User: A glutamate on a loop of my target, a Cupin 2 conserved barrel domain protein, reaches into a cluster of nanobody side chains. What surrounds it?

Target: MDITRNCSQPSTEGPGEYFTGSARIDRLFDSQDEARAAAASVTFEPGARTAWHTHPLGQRLIVTCGCGLVQREGGEIEQILAGDVVWFSPGEKHWHGTTPDKAMTHIAIQEEQDGEVVTWLEHVTDEEYDPEVES

Starting nanobody: QVQLVESGGGLVQAGGSLRLSCGASGTTVIFDAMGWYRQASGKQRELVASIMSTGPTYYADSVKGRFTISRDNAKNTVYLQMNSLKPEDTAVYYCKAILFEHFPFENYWGQGTQVTVSS

Predicted complex (target, then binder):
Amino acid sequence: MDITRNCSQPSTEGPGEYFTGSARIDRLFDSQDEARAAAASVTFEPGARTAWHTHPLGQRLIVTCGCGLVQREGGEIEQILAGDVVWFSPGEKHWHGTTPDKAMTHIAIQEEQDGEVVTWLEHVTDEEYDPEVES
Amino acid sequence: QVQLVESGGGLVQAGGSLRLSCGASGTTVIFDAMGWYRQASGKQRELVASIMSTGPTYYADSVKGRFTISRDNAKNTVYLQMNSLKPEDTAVYYCKAILFEHFPFENYWGQGTQVTVSS
């Protein structure tokens, strides 16, 4: 039995290659032995979001604070609130982040398959993020 | 030990061109993403362009249409072709590479190369 204390691990900034805006990543656990799941708590500052991406074994989000946004390819942007749980199916292209004016924190959980956890794709443009924003 | 080495910086007149190169040493793995950041004096470092090992590219609005990023995965090298340079492009340009082996990501930075655009 191992207990990892909160605030005992350094925070890292979400890379600009995979995020628009500012995001803080706090690791919770990595895959170990036969266990494939890895998790982090991710805090998005207003306007921040991931690039489009897929997970070979899907991804779960657990919203812990605030309100955020999710979208699957070909779907509408949907709001998520603290307490919500999101499931993205294996191979489903999606993004997640927060609203233009509010911060949001969620736990992200995904599984490793043959050394692969995620495939990062293109950034979410300002037009995609807020289609009413003037070009 | 992984090291990123930039080259191709220098002084150029406005409207000119430069080509930056960044090669990796100390590893044979292909980075999941490579890119260029810049930091002007007194400013925060900003992402200029990036390219994934799978092909997708990104450009900051300030450089779209003028800069082109490319990579050679076999050489673990990233290039930035900078055309129609403006004095506002004057900065130290940093190469960055990301390797996704752990969560969080492993980030590698070069030491930077100066680009100066005279009016």
């Amino acid at each position: 039995m191992d207990i990892t204390r909160n605030c005992s691990q350094p925070s890292t900034e979400g890379p600009g290659e995979y995020f628009t805006g500012s995001a803080r990543i706090d690791r919770l656990f990595d895959s170990q032995d036969e266990a494939r799941a890895a998790a982090a708590s991710v805090t998005f500052e207003p306007g921040a979001r991931t690039a489009w991406h897929t997970h070979p074994l899907g991804q779960r989000l657990i919203v812990t604070c605030g309100c955020g946004l999710v979208q699957r390819e070909g779907g509408e942007i949907e709001q998520i609130l603290a307490g919500d749980v999101v499931w993205f199916s294996p191979g489903e292209k999606h993004w997640h982040g927060t609203t233009p004016d509010k911060a949001m924190t969620h736990i992200a959980i995904q599984e490793e398959q043959d050394g692969e956890v995620v495939t990062w794709l293109e950034h979410v443009t300002d037009e995609e993020y807020d289609p009413e924003v003037e070009s | 030990q992984v090291q990123l080495v930039e080259s191709g910086g220098g002084l150029v007149q406005a409207g000119g061109s430069l080509r930056l190169s960044c090669g990796a040493s100390g590893t044979t793995v292909i980075f999941d993403a490579m890119g260029w950041y810049r930091q002007a004096s007194g400013k925060q470092r900003e992402l200029v362009a990036s390219i994934m090992s799978t092909g997708p590219t990104y450009y900051a609005d300030s450089v779209k249409g003028r800069f082109t990023i490319s990579r050679d995965n076999a050489k673990n090298t990233v290039y930035l072709q900078m055309n129609s340079l403006k004095p506002e492009d004057t900065a130290v340009y940093y190469c960055k590479a990301i390797l996704f082996e752990h969560f969080p990501f492993e980030n590698y930075w070069g030491q930077g190369t100066q680009v100066t655009v005279s009016s």

Advisor: That is target E17, which forms a salt bridge with nanobody K96 and a hydrogen bond with nanobody Y37. All structures and effects here come from computation, with no experimental test. Numbering is sequential along each chain, not by an antibody scheme, and mutations are always in the nanobody.

User: The first trial is T to A at position 54 and Y to E at position 58. What happens?

Advisor: The threonine grazes target W120, and the tyrosine rests on target H123. Predicted affinity is lower, so the starting nanobody remains the working design. No reliable pose emerges, but trading a ring for a charge may cost useful packing.

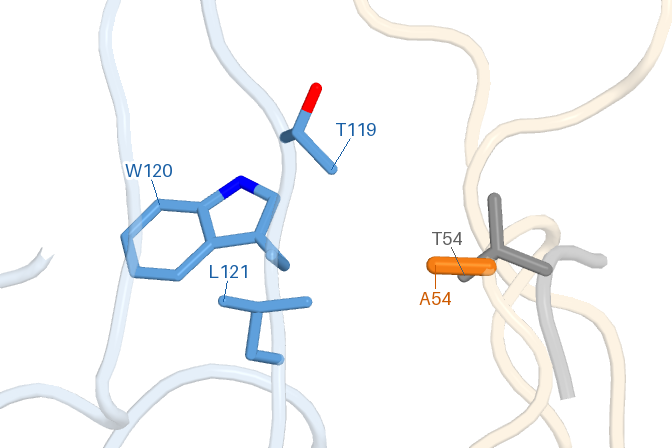
T to A at position 54 near target T119, W120 and L121, with the old side chain gray, the new one orange and target residues blue. These views use one predicted model apiece and draw its polar contacts as dashes; the text counts only contacts that most of the models share.

User: What about I to R at position 30, Y to F at position 58, F to Y at position 100 and H to N at position 102?

Advisor: Beforehand, position 58 touches target H123 and position 100 touches target V117 and V118, while the others lack steady partners. The set is predicted to strengthen binding and becomes the working design. Nanobody F58 keeps its contact, R30 has none, and Y100 and N102 only brush target Y18 and V117, respectively. These contacts do not explain the gain.

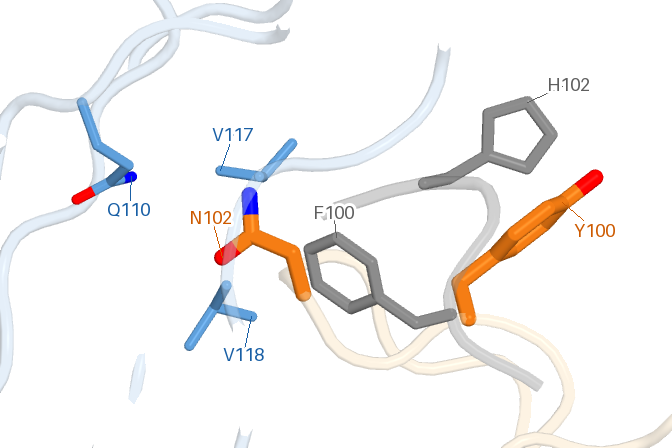
F to Y at position 100 and H to N at position 102, near target Q110, V117 and V118.

User: And D to I at position 32 with F to Y at position 58?

Advisor: The aspartate skims target Y18, and the phenylalanine lies against target H123. Predicted affinity is much lower, with no dependable pose. The starting design accommodates tyrosine at 58, which casts some suspicion on the isoleucine.

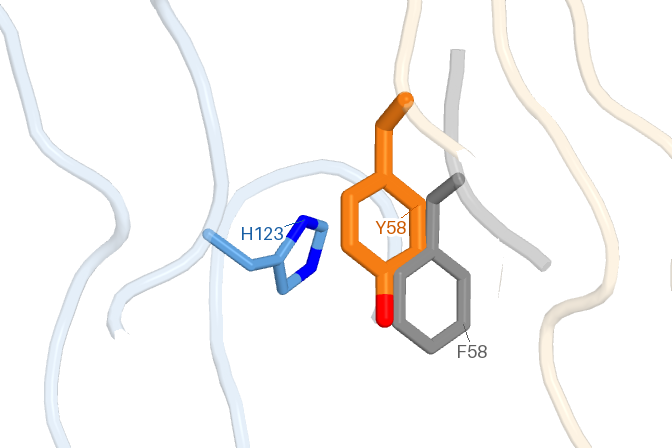
F to Y at position 58, beside target H123.

User: Take A to P at position 33, F to Y at position 58, E to R at position 101 and N to G at position 102.

Advisor: In that order, the old residues meet target E17 and Y18, H123, V118 and, faintly, V117. The combination is predicted to weaken binding greatly. Its placement is uncertain, though proline and glycine could both alter loop shape.

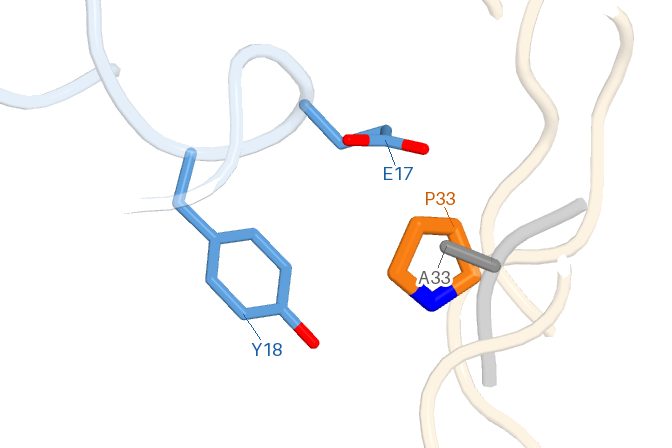
A to P at position 33, beside target E17 and Y18.

User: How do F to T at position 58 and N to R at position 102 fare?

Advisor: The ring leans on target H123, and the asparagine just reaches target V117. Predicted affinity falls sharply, and the new contacts are unresolved. Threonine may be too small to replace the ring, or arginine too large for its space.

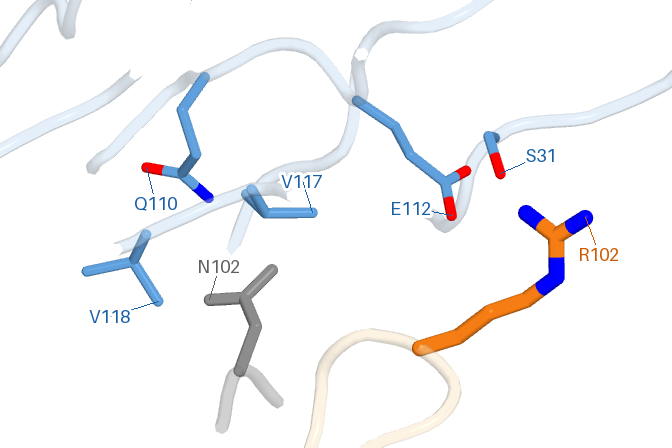
N to R at position 102, overlaid on the earlier pose near target Q110, E112 and V117.

User: What of S to D at position 50 and F to L at position 105?

Advisor: The serine adjoins target E17, while the phenylalanine covers target P15, Y18 and I25. This pair is predicted to weaken binding severely and yields no trustworthy pose. Aspartate could repel the target glutamate, and leucine may cover the hydrophobic patch less fully.

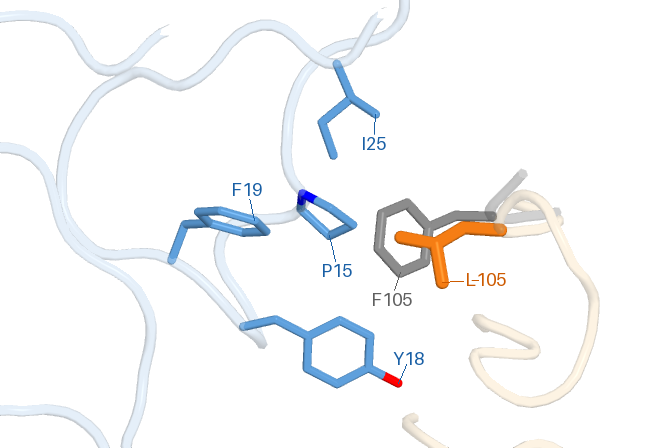
F to L at position 105, overlaid on the earlier pose near target P15, Y18 and I25.

User: Suppose F to Y at position 58 comes with I to T at position 98.

Advisor: The phenylalanine contacts target H123, and the isoleucine nestles against target P15, E17 and Y18. Predicted affinity is far lower. The geometry is unclear, but a smaller, polar threonine plausibly supports that target loop less well.

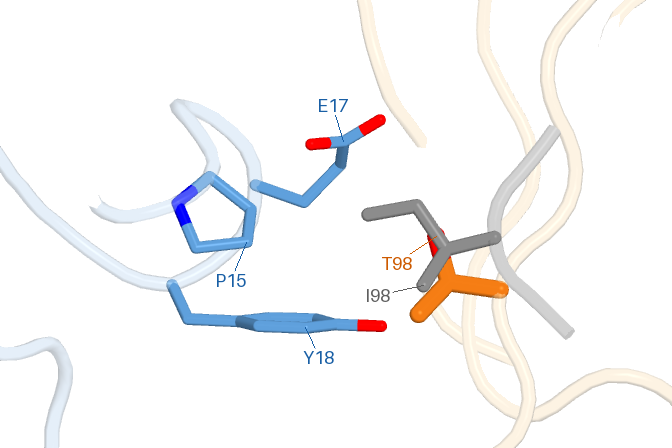
I to T at position 98, near target P15, E17 and Y18.

User: And V to F at position 29 with N to F at position 107?

Advisor: The valine has no lasting contact, and the asparagine grazes target P15. Predicted affinity is higher, so both mutations join the working design. Nanobody F107 now sits against target P15, while F29 stays unengaged. Elsewhere, nanobody D32 gains a hydrogen bond to target Y18. Aromatic rings pair well with proline, making position 107 the likelier contributor, though it is not tested alone.

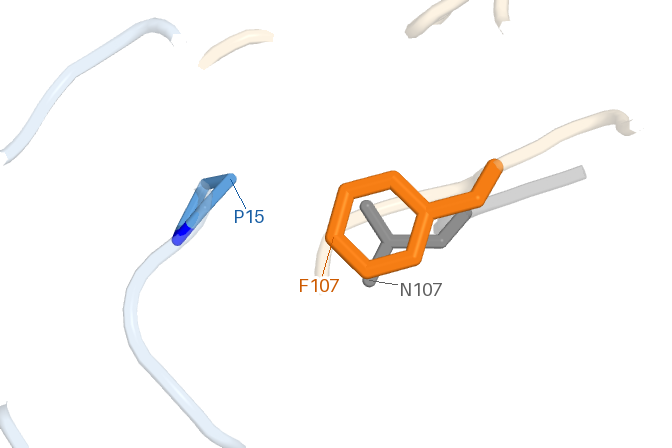
N to F at position 107, beside target P15.

User: Consider D to F at position 32, T to S at position 54, F to R at position 103 and F to I at position 105.

Advisor: The aspartate makes that new hydrogen bond, and the threonine brushes target W120. Nanobody F103 covers target I25 and A40, and nanobody F105 covers target P15, Y18 and I25. The mutations are predicted to weaken binding markedly. No pose is convincing, perhaps because two rings leave a largely nonpolar surface.

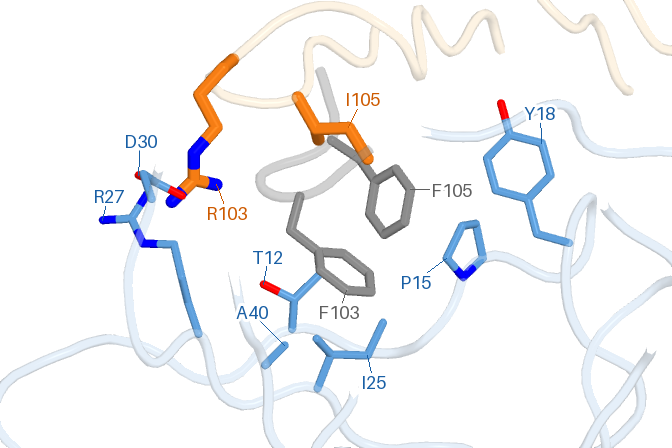
F to I at position 105 and F to R at position 103, overlaid on the earlier pose near target Y18, I25 and A40.

User: What about A to P at position 33 and M to Y at position 52?

Advisor: The alanine touches target E17 and Y18, and the methionine spans target Y18 and W120. Predicted affinity is lower. Both replacements keep those partners, and the tyrosine hydrogen-bonds to the backbone of target E17. However, the nanobody shifts, losing packing against target G16 and L121, which may outweigh its new bonds.

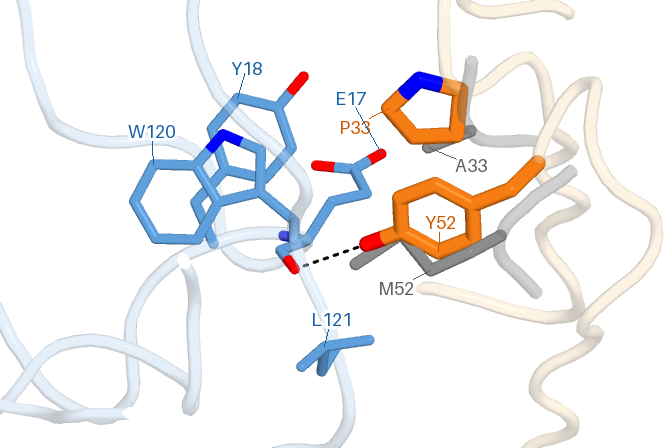
M to Y at position 52 and A to P at position 33, near target E17, Y18 and W120.

User: Take T to I at position 54, P to T at position 104, F to T at position 105 and F to Y at position 107.

Advisor: The threonine skims target W120 and the proline meets target R27. Both rings touch target P15, with position 105 also reaching target Y18 and I25. Predicted affinity drops steeply, without a credible pose. Losing the ring at 105 is again a plausible cause.

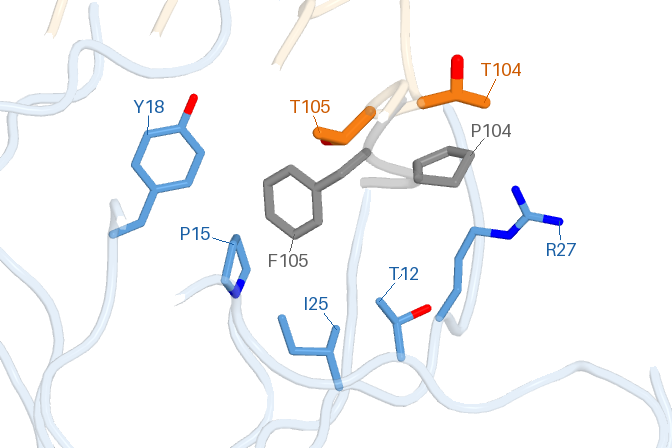
F to T at position 105 and P to T at position 104, overlaid on the earlier pose near target P15, Y18 and R27.

User: How about T to G at position 54 and E to R at position 101?

Advisor: The threonine lightly touches target W120. The glutamate lies near the like-charged target E116, contacts target V118 and W120, and has a backbone hydrogen bond to the latter. The pair is predicted to weaken binding. Arginine keeps that bond and adds one to the backbone of target V118, but neither new residue packs against target W120, a possible reason for the loss.

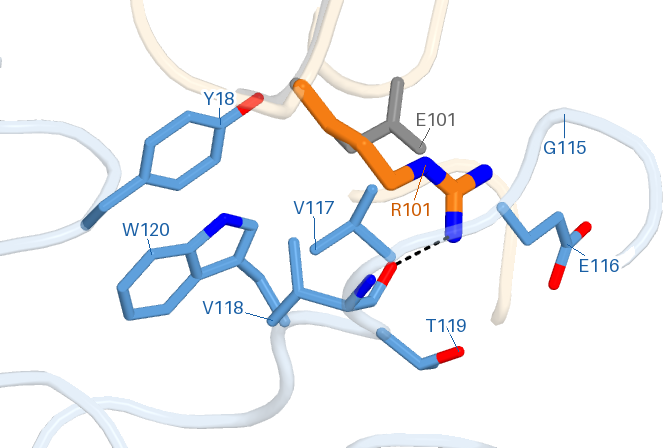
E to R at position 101, near target E116, V118 and W120.

User: What follows from M to F at position 52, K to M at position 96, F to W at position 103 and F to L at position 107?

Advisor: The methionine contacts target Y18 and W120, the lysine pairs with target E17, and the rings cover target I25, A40 and P15. Predicted affinity is much lower. In a shifted pose, tryptophan finds a broad surface including target A38, Q110 and V117, but nanobody M96 hardly reaches target E17. The missing salt bridge may matter more than the added packing.

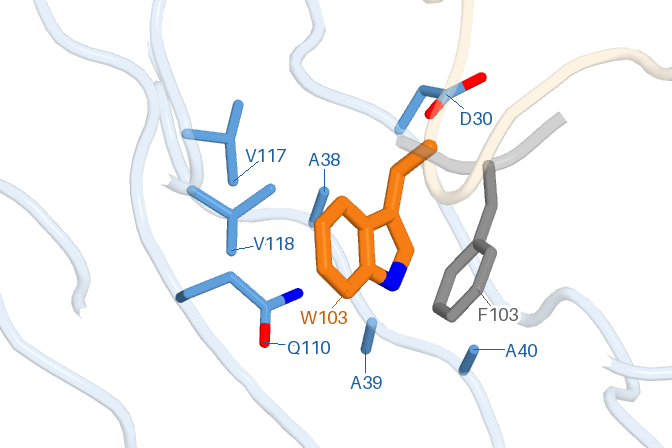
F to W at position 103, near target A38, A39, Q110 and V117.

User: And A to P at position 33 with T to G at position 54?

Advisor: The alanine sits against target E17 and Y18, and the threonine grazes target W120. Together they are predicted to weaken binding greatly. Proline keeps the alanine's partners, while glycine has none. Packing at target G16 and a backbone hydrogen bond to target W120 disappear, suggesting a disturbed fit despite new bonds to target E116.

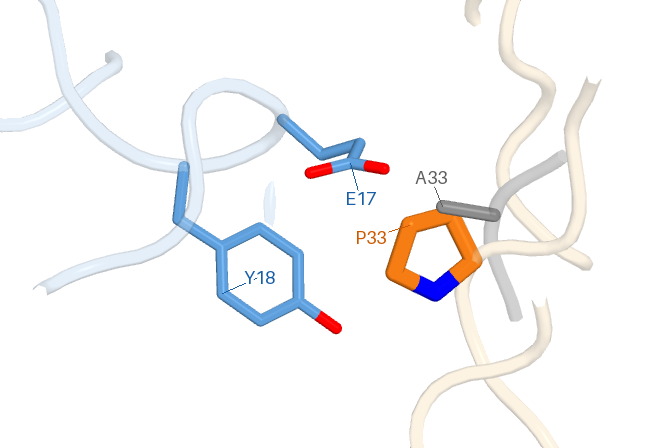
A to P at position 33, next to target E17 and Y18.

User: Suppose E to R at position 101 comes with P to R at position 104.

Advisor: The glutamate contacts target V118 and W120 near E116, and the proline rests on target R27. These mutations are predicted to strengthen binding and enter the working design. Nanobody R104 forms a salt bridge with target D30, despite lying against the positive target R27. Nanobody R101 has no steady partner, but nanobody Y100 now engages target Q110, V117 and V118. The salt bridge is a likely contributor, since the earlier pair containing R101 loses ground.

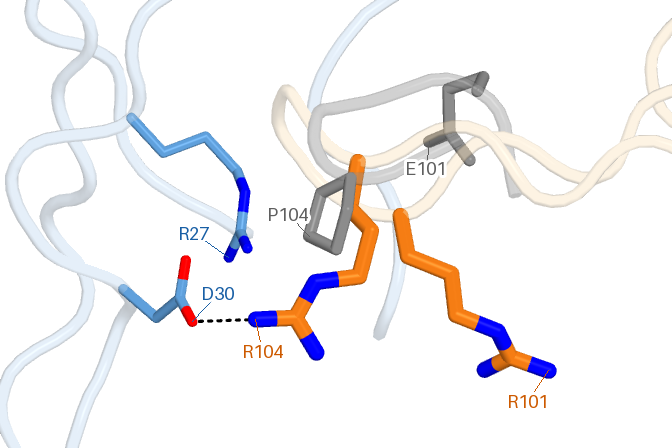
E to R at position 101 and P to R at position 104 near target R27 and D30, with the old nanobody overlaid on the new pose.

User: On this background, what do A to P at position 33 and M to Y at position 52 do?

Advisor: Both old residues touch target Y18, and the methionine also meets target W120. Predicted affinity is far lower. Tyrosine again bonds to the backbone of target E17, but nanobody Y37, L47 and F58 lose their packing against target E17, G16 and H123. The bulkier residue may pry that face away.

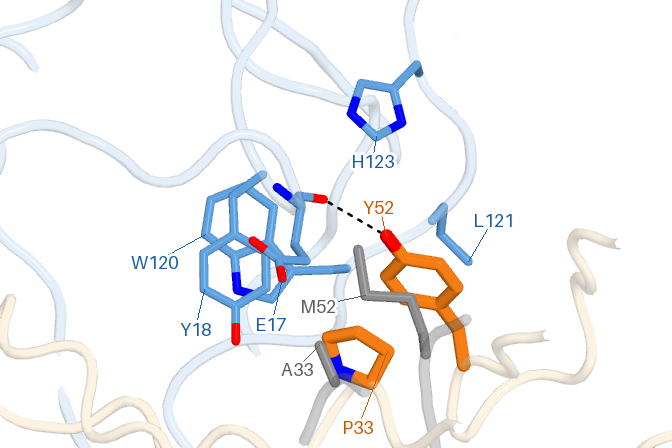
M to Y at position 52 and A to P at position 33, near target E17, W120 and H123.

User: What if M to Y at position 52 comes with T to G at position 54?

Advisor: The methionine bridges target Y18 and W120, and the threonine brushes target T119 and W120. This is predicted to weaken binding sharply. The new residues hydrogen-bond to the backbones of target E17 and W120, respectively, yet the same packing is lost without proline, which points toward the tyrosine.

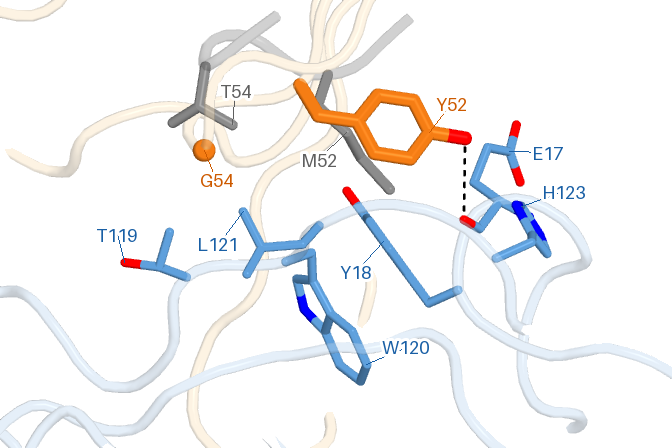
M to Y at position 52 and T to G at position 54, near target E17, Y18 and W120.

User: Which design comes out best overall?

Advisor: It is the working design carrying R101 and R104: QVQLVESGGGLVQAGGSLRLSCGASGTTFRFDAMGWYRQASGKQRELVASIMSTGPTFYADSVKGRFTISRDNAKNTVYLQMNSLKPEDTAVYYCKAILYRNFRFEFYWGQGTQVTVSS

It also retains F29, R30, F58, Y100, N102 and F107. Its predicted affinity is far higher than at the start, with moderate confidence in the modelled interface.

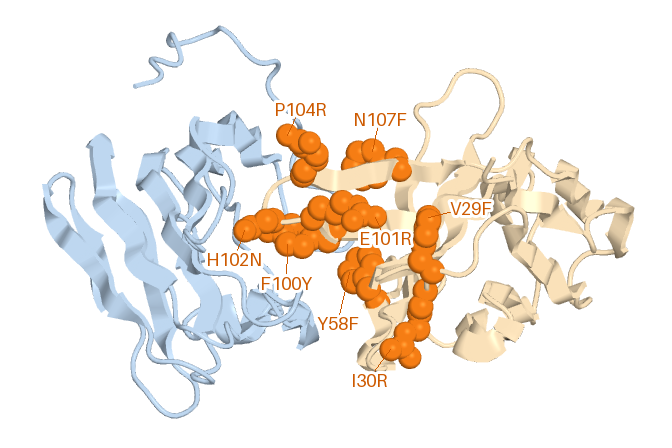
The final complex, with the target pale blue, the nanobody pale orange and side chains that differ from the start as orange spheres.

User: What does this target want from a binder?

Advisor: The predictions favor meeting target E17 with a positive charge and a hydrogen-bond donor, here nanobody K96 and Y37. They favor hydrophobic cover for target P15, Y18 and I25 from nanobody I98, F105 and F107, a flexible methionine at 52 between target Y18 and W120, and rings at 58 and 103 against target H123 and the A38 to A40 strand. Polar nanobody Y100 and N102 bond to target Q110, while nanobody R104 pairs with target D30.

They disfavor combinations that put proline at 33, an acid at 50 or a ring at 52, or that remove the charge at 96 or the ring at 105. Every trial changes several residues, so each of these preferences remains an inference.